The target is a HEPN domain-containing protein from Thermococcus.

Target sequence: MEPQRELARLSIRKARSFLESSRKNLEMGIYDGALVMAYLAMFHAARALLFKDGWREKSHACISAYLREFYVKPGLLDVKWVRYLDYVRNLRHQTQYDVGFSPDPEEITDILPKIEEFIGVVEKLV

Starting nanobody, numbered sequentially along the chain: EVQLVESGGGLVKPGGSLRLSCAASGFTFSENNSFWFRQAPGKEREFVSAILKPGRINYADSVKGRFTISRDNAKNSLYLQMNSLRAEDTAVYYCVTYLRIDGDNEHYWGQGTLVTVSS

In silico complex, binder last:
């Protein structure tokens, strides 16, 4: 079995695990954790495409650039998903580093179904 | 065995034209998404053009109006007509296809053909 395919499949499984953890944190009122886990779900889903293509050791910022060049520009992936990845990444950054920022549980509630949809899109691409 | 073989590269003056070809075996271009990518010396690989099933075509902004991608299904070949060539078009050009094999999608890359645009 190709190591690249194995890493991509493991990355998708990790994405779904983070999505479930995000849902649990949201239900428990742990909104910081819910948002961080939501981002990690989306990040690991996106990273599966890099692994499939033989890319490793990518920073969080490099993933958006990679997807834009190799998936969005060619027409394989709607640019909305890269914009959404960037948006969720920014919210996670604010949660961790902006002392005045408190995550909105309603915003997280809206985010999670979109992350589920994105994981489905990635699964069809892998 | 999947194979992609590019040809048609060479040395050309600015403003000139070249036509790149890519012959495929082991799959059909008509049933798959196919692409041209390029890599200039010292730079990252970049998207040039795509022909997506059933026939939607995309170009990088830097080549729109100058390059034309096409496909000949009878010959199972992919083409890139490059007009009004500029020095910044100098690169190795790769024929790339996105195939689904055993439930997995894979990018297959040719070995490339060199295009040099120089006075």
């Amino acid at each position: 079995m190709e190591p690249q395919r194995e890493l991509a499949r493991l990355s998708i499984r990790k994405a779904r695990s983070f999505l479930e953890s995000s849902r649990k944190n949201l239900e428990m009122g742990i909104y910081d954790g819910a948002l961080v886990m939501a981002y990690l779900a989306m990040f690991h889903a996106a990273r599966a495409l890099l692994f499939k293509d033989g890319w490793r050791e990518k920073s969080h910022a490099c993933i958006s650039a990679y997807l834009r060049e190799f998936y969005v520009k060619p027409g394989l992936l709607d640019v909305k998903w890269v914009r959404y990845l960037d948006y969720v990444r920014n919210l996670r950054h604010q949660t961790q580093y902006d002392v005045g920022f408190s995550p909105d549980p309603e915003e997280i509630t809206d985010i999670l179904p979109k992350i589920e949809e994105f994981i489905g899109v990635v699964e069809k691409l892998v | 065995e999947v194979q992609l073989v590019e040809s048609g590269g060479g040395l050309v003056k600015p403003g000139g034209s070249l036509r790149l070809s890519c012959a495929a075996s082991g799959f059909t271009f008509s049933e798959n998404n196919s692409f041209w990518f390029r890599q200039a010396p010292g730079k990252e690989r970049e998207f040039v053009s795509a022909i997506l099933k059933p026939g939607r075509i995309n170009y990088a902004d830097s080549v729109k109006g100058r390059f034309t991608i096409s496909r000949d299904n009878a010959k199972n070949s992919l083409y890139l007509q490059m007009n009004s060539l500029r020095a910044e078009d100098t690169a190795v050009y790769y024929c790339v296809t996105y195939l689904r094999i055993d439930g997995d999608n894979e990018h297959y890359w040719g070995q490339g053909t060199l295009v040099t645009v120089s006075s």

All structures and outcomes here are computed predictions, plausible but untested by experiment.

## Round 1: Positions 35 and 58

The first replacements in the binder are Phe35Tyr + Asn58Gly. Phe35, in CDR1, rests against the target's Pro74 and Leu76, while Asn58, in CDR2, hydrogen-bonds to the backbone of that proline. Predicted binding is much weaker, and the variant has no reliable placement. A buried hydroxyl or a lost hydrogen bond could be responsible.

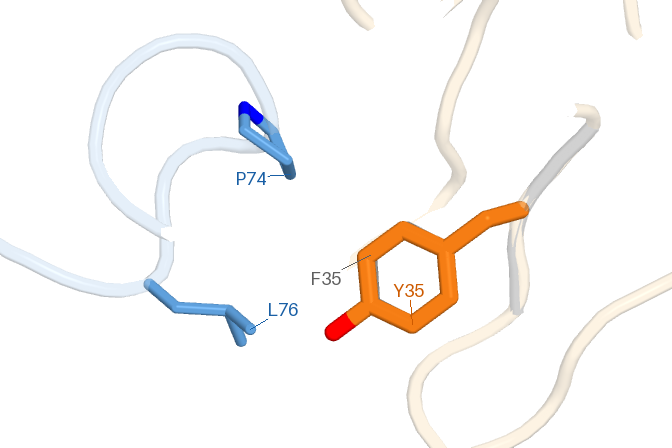
Phe35Tyr overlaid on the earlier pose, with the old side chain gray, the new one orange, and target Pro74 and Leu76 blue. Dashes in these pictures mark polar contacts in a single prediction; the text goes by what most predictions agree on, which may be fewer bonds.

## Round 2: Position 56

Arg56Leu replaces a CDR2 arginine that hydrogen-bonds to the backbone of target Gly75. The variant is a far poorer predicted binder. Its position on the target is uncertain, though a purely hydrophobic side chain may be ill suited to this spot beside polar backbone.

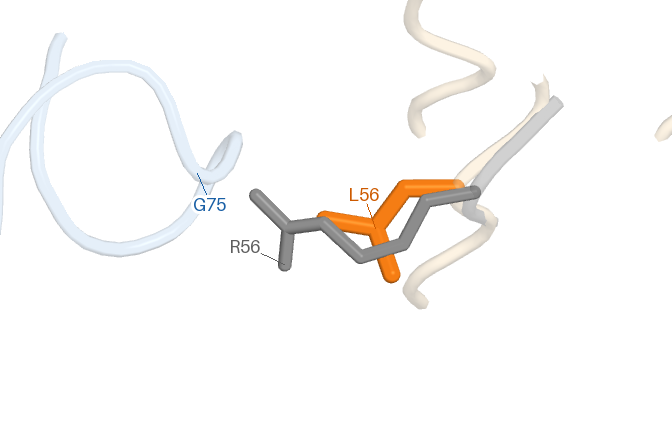
Arg56Leu overlaid on the earlier pose, beside target Gly75.

## Round 3: Two glutamates

Arg56Glu + His107Glu changes the same arginine along with a CDR3 histidine that leans on target Tyr71. The pair is predicted to destabilize the complex severely. No dependable arrangement emerges. Added negative charge may be unwelcome, particularly with target Asp53 near position 107.

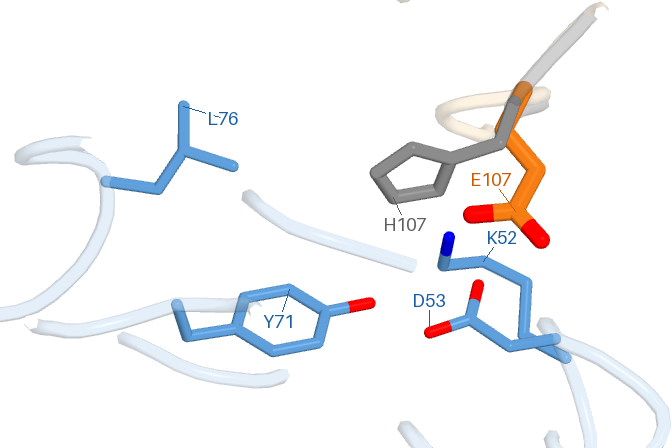
His107Glu overlaid on the earlier pose, with target Lys52, Asp53, Tyr71 and Leu76.

## Round 4: Position 31

Glu31Ser alters a CDR1 residue that makes no lasting contact with the target. It is predicted to be harmful. Serine makes none either, so the contacts do not explain the result.

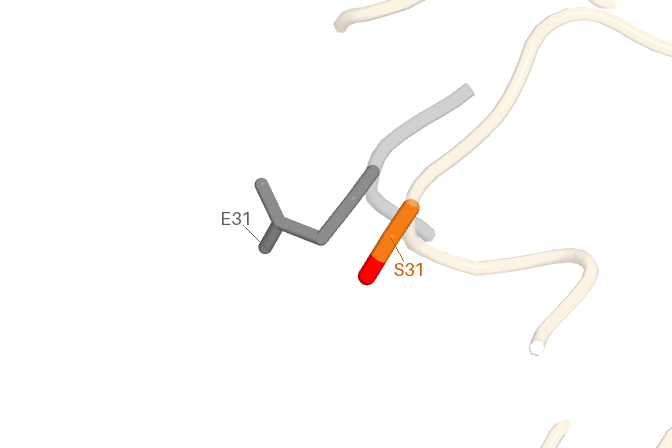
Glu31Ser, with no target residue close enough to draw.

## Round 5: Position 33

Asn33Gly removes a CDR1 side chain that only grazes target Leu76. Predicted binding is far weaker, with no clear binding geometry. So light a contact hardly accounts for that, but glycine's flexibility might unsettle the loop.

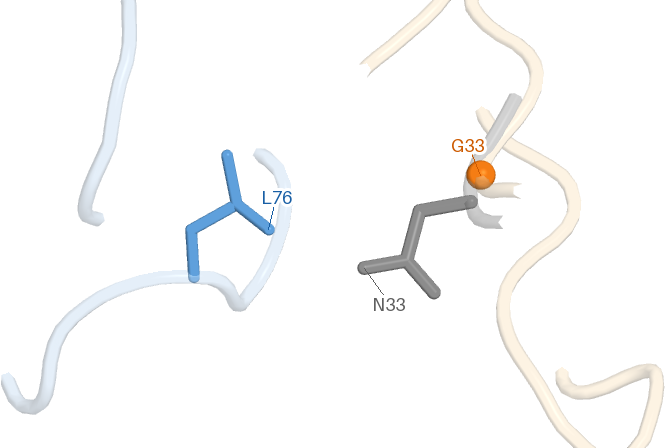
Asn33Gly near target Leu76.

## Round 6: Position 107

His107Phe exchanges the polar ring against target Tyr71 for a hydrophobic one. This is predicted to stabilize the complex greatly, and the variant becomes the best design so far.

Phe107 keeps the Tyr71 contact and also meets target Asp53 and Leu76, although binder Arg45 loses touch with target Phe70. The larger, less polar ring probably fills the space between tyrosine and leucine better and is easier to bury.

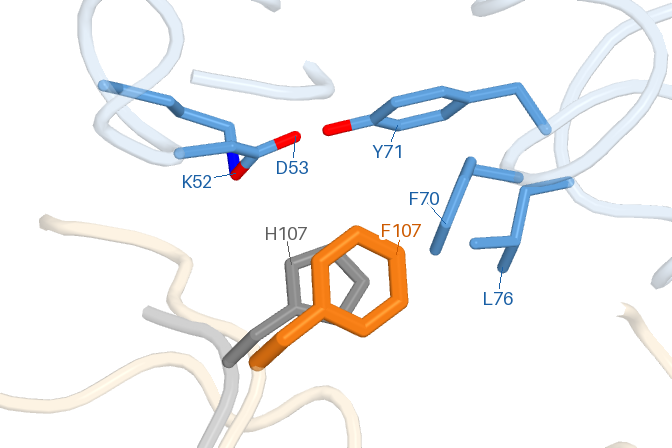
His107Phe among target Lys52, Asp53, Phe70, Tyr71 and Leu76.

## Round 7: Positions 98 and 104

With Phe107 carried forward, Tyr98Val + Asp104Arg changes CDR3 further. Tyr98 lies against target Lys52, Tyr71 and Leu76, and hydrogen-bonds to Lys52 and the Leu125 backbone. Asp104 forms salt bridges with target Arg5 and Arg9.

The result is a much poorer predicted binder. Val98 makes no sustained contact, while Arg104 touches target Arg5 and Val126 but brings positive charge close to both arginines. Lost packing and repulsion may each contribute.

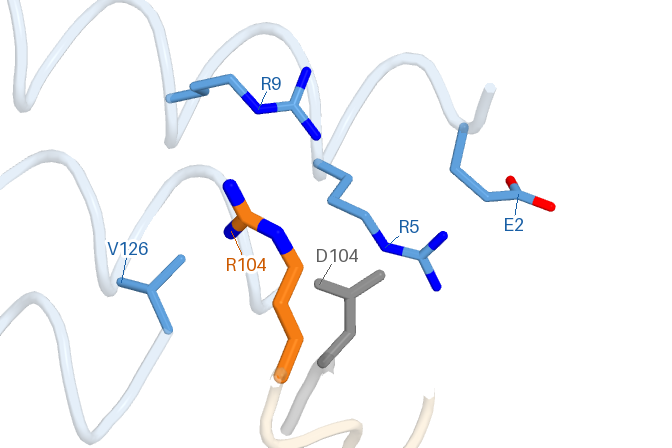
Asp104Arg with target Glu2, Arg5, Arg9 and Val126.

## Round 8: Positions 50 and 100

Next comes Ala50Leu + Arg100His. Ala50, in CDR2, sits against target Pro74, and Arg100, in CDR3, hydrogen-bonds to the backbone of target Lys124. Together the replacements are predicted to be very harmful, leaving the binder's placement unresolved. Leucine may crowd the proline, or histidine may fall short of the backbone.

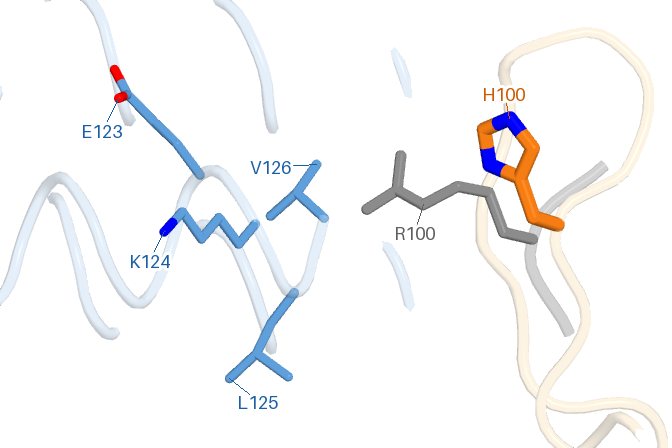
Arg100His overlaid on the earlier pose, with target Glu123, Lys124, Leu125 and Val126.

## Round 9: Position 98

Tyr98Ile changes only the tyrosine that links target Lys52, Tyr71, Leu76 and Leu125. Predicted binding is much weaker. Isoleucine retains just the Leu76 contact. Like valine, it lacks tyrosine's reach and hydroxyl, which suggests that hydrophobicity alone is not enough here.

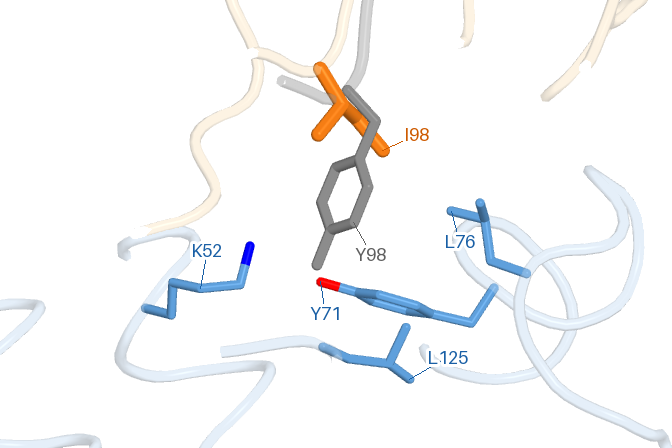
Tyr98Ile with target Lys52, Tyr71, Leu76 and Leu125.

## Round 10: Positions 103 and 104

Gly103Met + Asp104Trp replaces a CDR3 glycine that brushes target Val126 and the aspartate paired with target Arg5 and Arg9. The combination is predicted to destabilize the complex greatly. There is no trustworthy geometry to explain why, though adjacent large side chains might distort the loop.

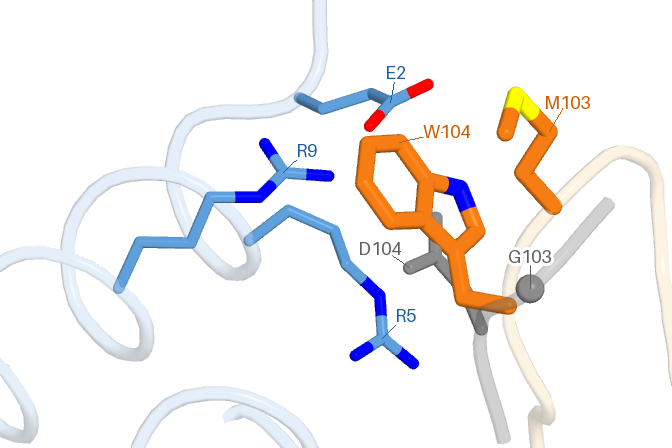
Gly103Met + Asp104Trp overlaid on the earlier pose, with target Glu2, Arg5 and Arg9.

## Round 11: Back to position 56

Arg56Thr shortens the side chain that reaches the backbone of target Gly75. It is predicted to be harmless but brings no gain, so Arg56 stays.

Threonine has no persistent target contact, which suggests that the hydrogen bond is dispensable in this design. A small polar residue may suit the site better than leucine, or Phe107, absent in round 2, may cushion the loss.

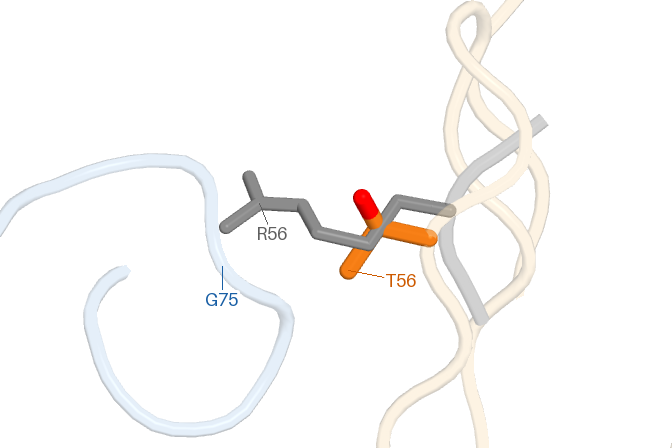
Arg56Thr beside target Gly75.

## Round 12: Back to position 35

Phe35Val takes away the ring covering target Pro74 and Leu76. This makes a far poorer predicted binder, one that cannot be placed with confidence. Valine is probably too short to cover that hydrophobic patch.

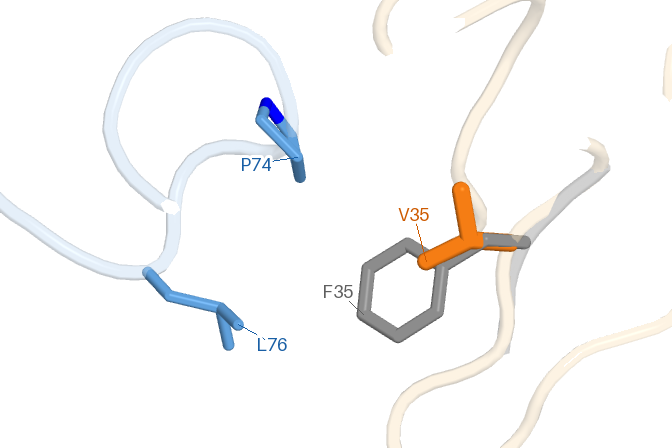
Phe35Val overlaid on the earlier pose, with target Pro74 and Leu76.

## Round 13: Positions 103 and 107

Gly103Ile + Phe107His alters the glycine near target Val126 and the ring touching target Asp53, Tyr71 and Leu76. Predicted binding is much weaker, and the new contacts are uncertain. Undoing round 6 is a likely cause, although isoleucine may add a cost of its own.

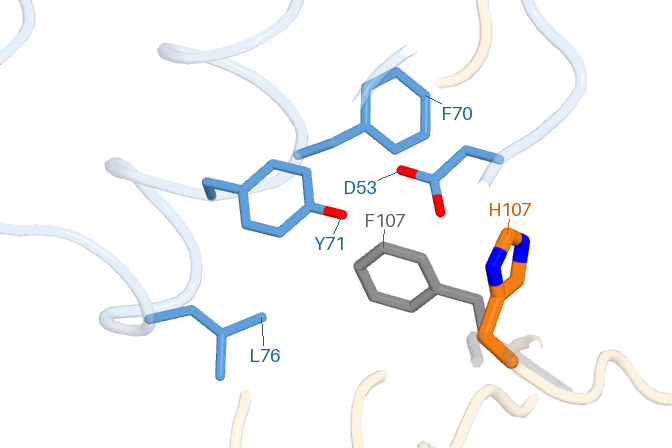
Phe107His overlaid on the earlier pose, with target Asp53, Phe70, Tyr71 and Leu76.

## Round 14: Positions 104 and 106

Asp104Phe + Glu106Arg replaces two acidic CDR3 residues. Asp104 pairs with target Arg5 and Arg9 but also lies near the negatively charged Glu2, while Glu106 only skims target Arg5 and Lys52. The variant is a better predicted binder, and both replacements join the best design so far.

Phe104 gives up the salt bridges and settles against target Arg5, Lys52 and Val126. Arg106 forms a salt bridge with target Glu2 and a hydrogen bond with Gln4. A backbone hydrogen bond to target Arg5 also shifts from binder Asn105 to Asp102. The gain could come from broader packing, a better charge match with Glu2, or both.

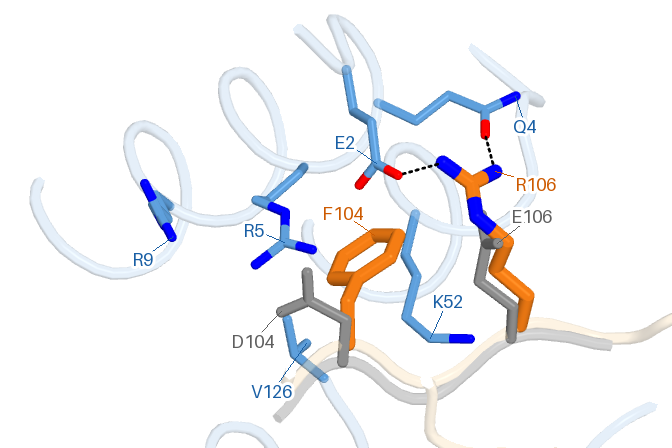
Asp104Phe + Glu106Arg with target Glu2, Gln4, Arg5, Arg9, Lys52 and Val126.

## Round 15: Position 103

Gly103Tyr adds a ring where glycine lightly touches target Arg5 and Val126. Predicted binding is essentially unchanged, and glycine is kept. Tyrosine merely brushes Val126, while binder Asp102 gains a salt bridge with target Arg5. There seems to be room for bulk here, but little for it to grip.

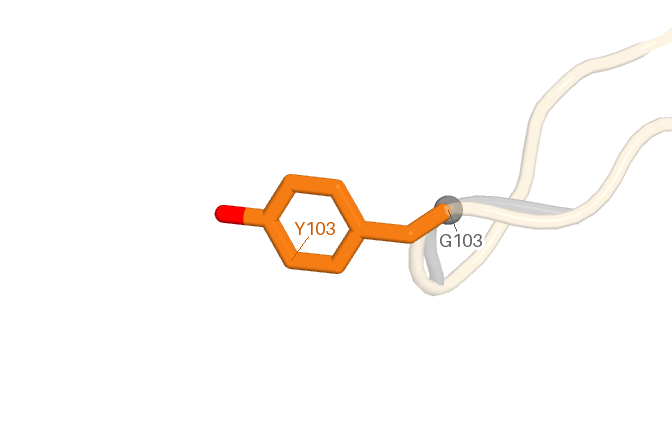
Gly103Tyr, with no target residue near enough to show.

## Round 16: Another ring at 107

Phe107Trp enlarges the ring beside target Asp53, Tyr71 and Leu76. The replacement is predicted to be neutral, so Phe107 remains.

Tryptophan hydrogen-bonds to target Asp53 and Tyr71 and rests on Phe70, Tyr71 and Leu76. Binder Asn105 adds a backbone hydrogen bond to target Lys52. The cost of burying polar groups may offset these extra interactions.

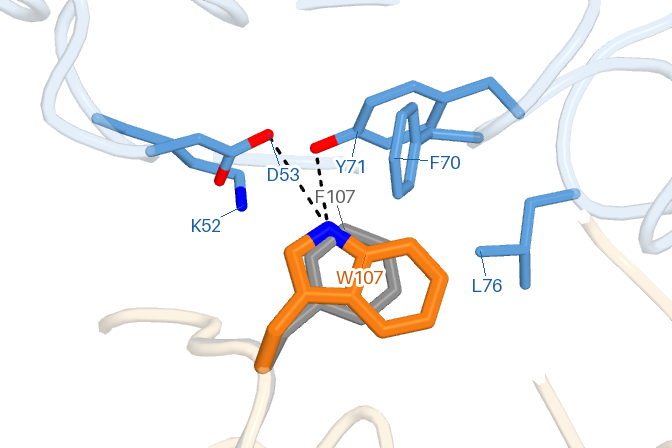
Phe107Trp among target Lys52, Asp53, Phe70, Tyr71 and Leu76.

## Round 17: Positions 100 and 105

Arg100Ser + Asn105Thr changes CDR3 residues that between them hydrogen-bond to the backbone of target Lys124, Leu125 and Val126. The pair is predicted to destabilize the complex and is not kept.

Ser100 loses steady contact, and Thr105 instead makes a backbone hydrogen bond to target Lys52. Binder Phe104 and Phe107 gain contacts with target Gln4 and Phe70, respectively, but these apparently cannot make up for releasing the target's C-terminus.

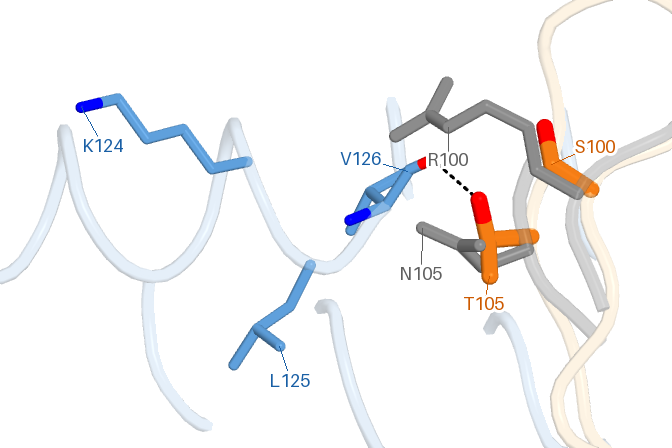
Arg100Ser + Asn105Thr with target Lys124, Leu125 and Val126.

## What the predictions favor

The best design overall comes from round 14 and carries His107Phe + Asp104Phe + Glu106Arg. It is a far better predicted binder than the start, with a confidently modelled interface.

Final sequence: EVQLVESGGGLVKPGGSLRLSCAASGFTFSENNSFWFRQAPGKEREFVSAILKPGRINYADSVKGRFTISRDNAKNSLYLQMNSLRAEDTAVYYCVTYLRIDGFNRFYWGQGTLVTVSS

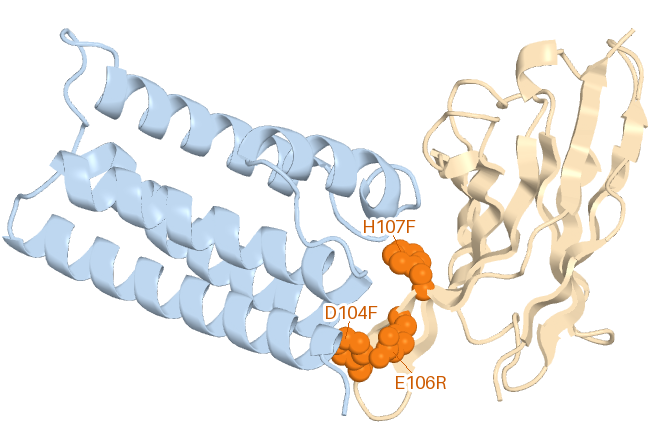
The final complex, with the target pale blue, the binder pale orange, and side chains that differ from the start as orange spheres.

The predictions favor aromatic side chains around the target's Tyr71, Pro74 and Leu76. In the binder, that means phenylalanine at 35, tyrosine at 98, and phenylalanine or tryptophan at 107. Framework residues Phe37, Phe47 and Trp109, never varied, extend the packing to target Phe70 and Lys73.

Around that core, the favored design holds the target's C-terminal backbone through the hydrogen bonds of Arg100 and Asn105. Near the target's N-terminus, a ring at binder position 104 together with a positive charge at 106 does better than two acids.

The predictions argue against shorter aliphatic residues at binder positions 35 and 98, histidine at 107, leucine at 56, glycine at 33 and serine at 31. Threonine at 56 and tyrosine at 103 are tolerated in the designs where they are tried, but neither is predicted to help.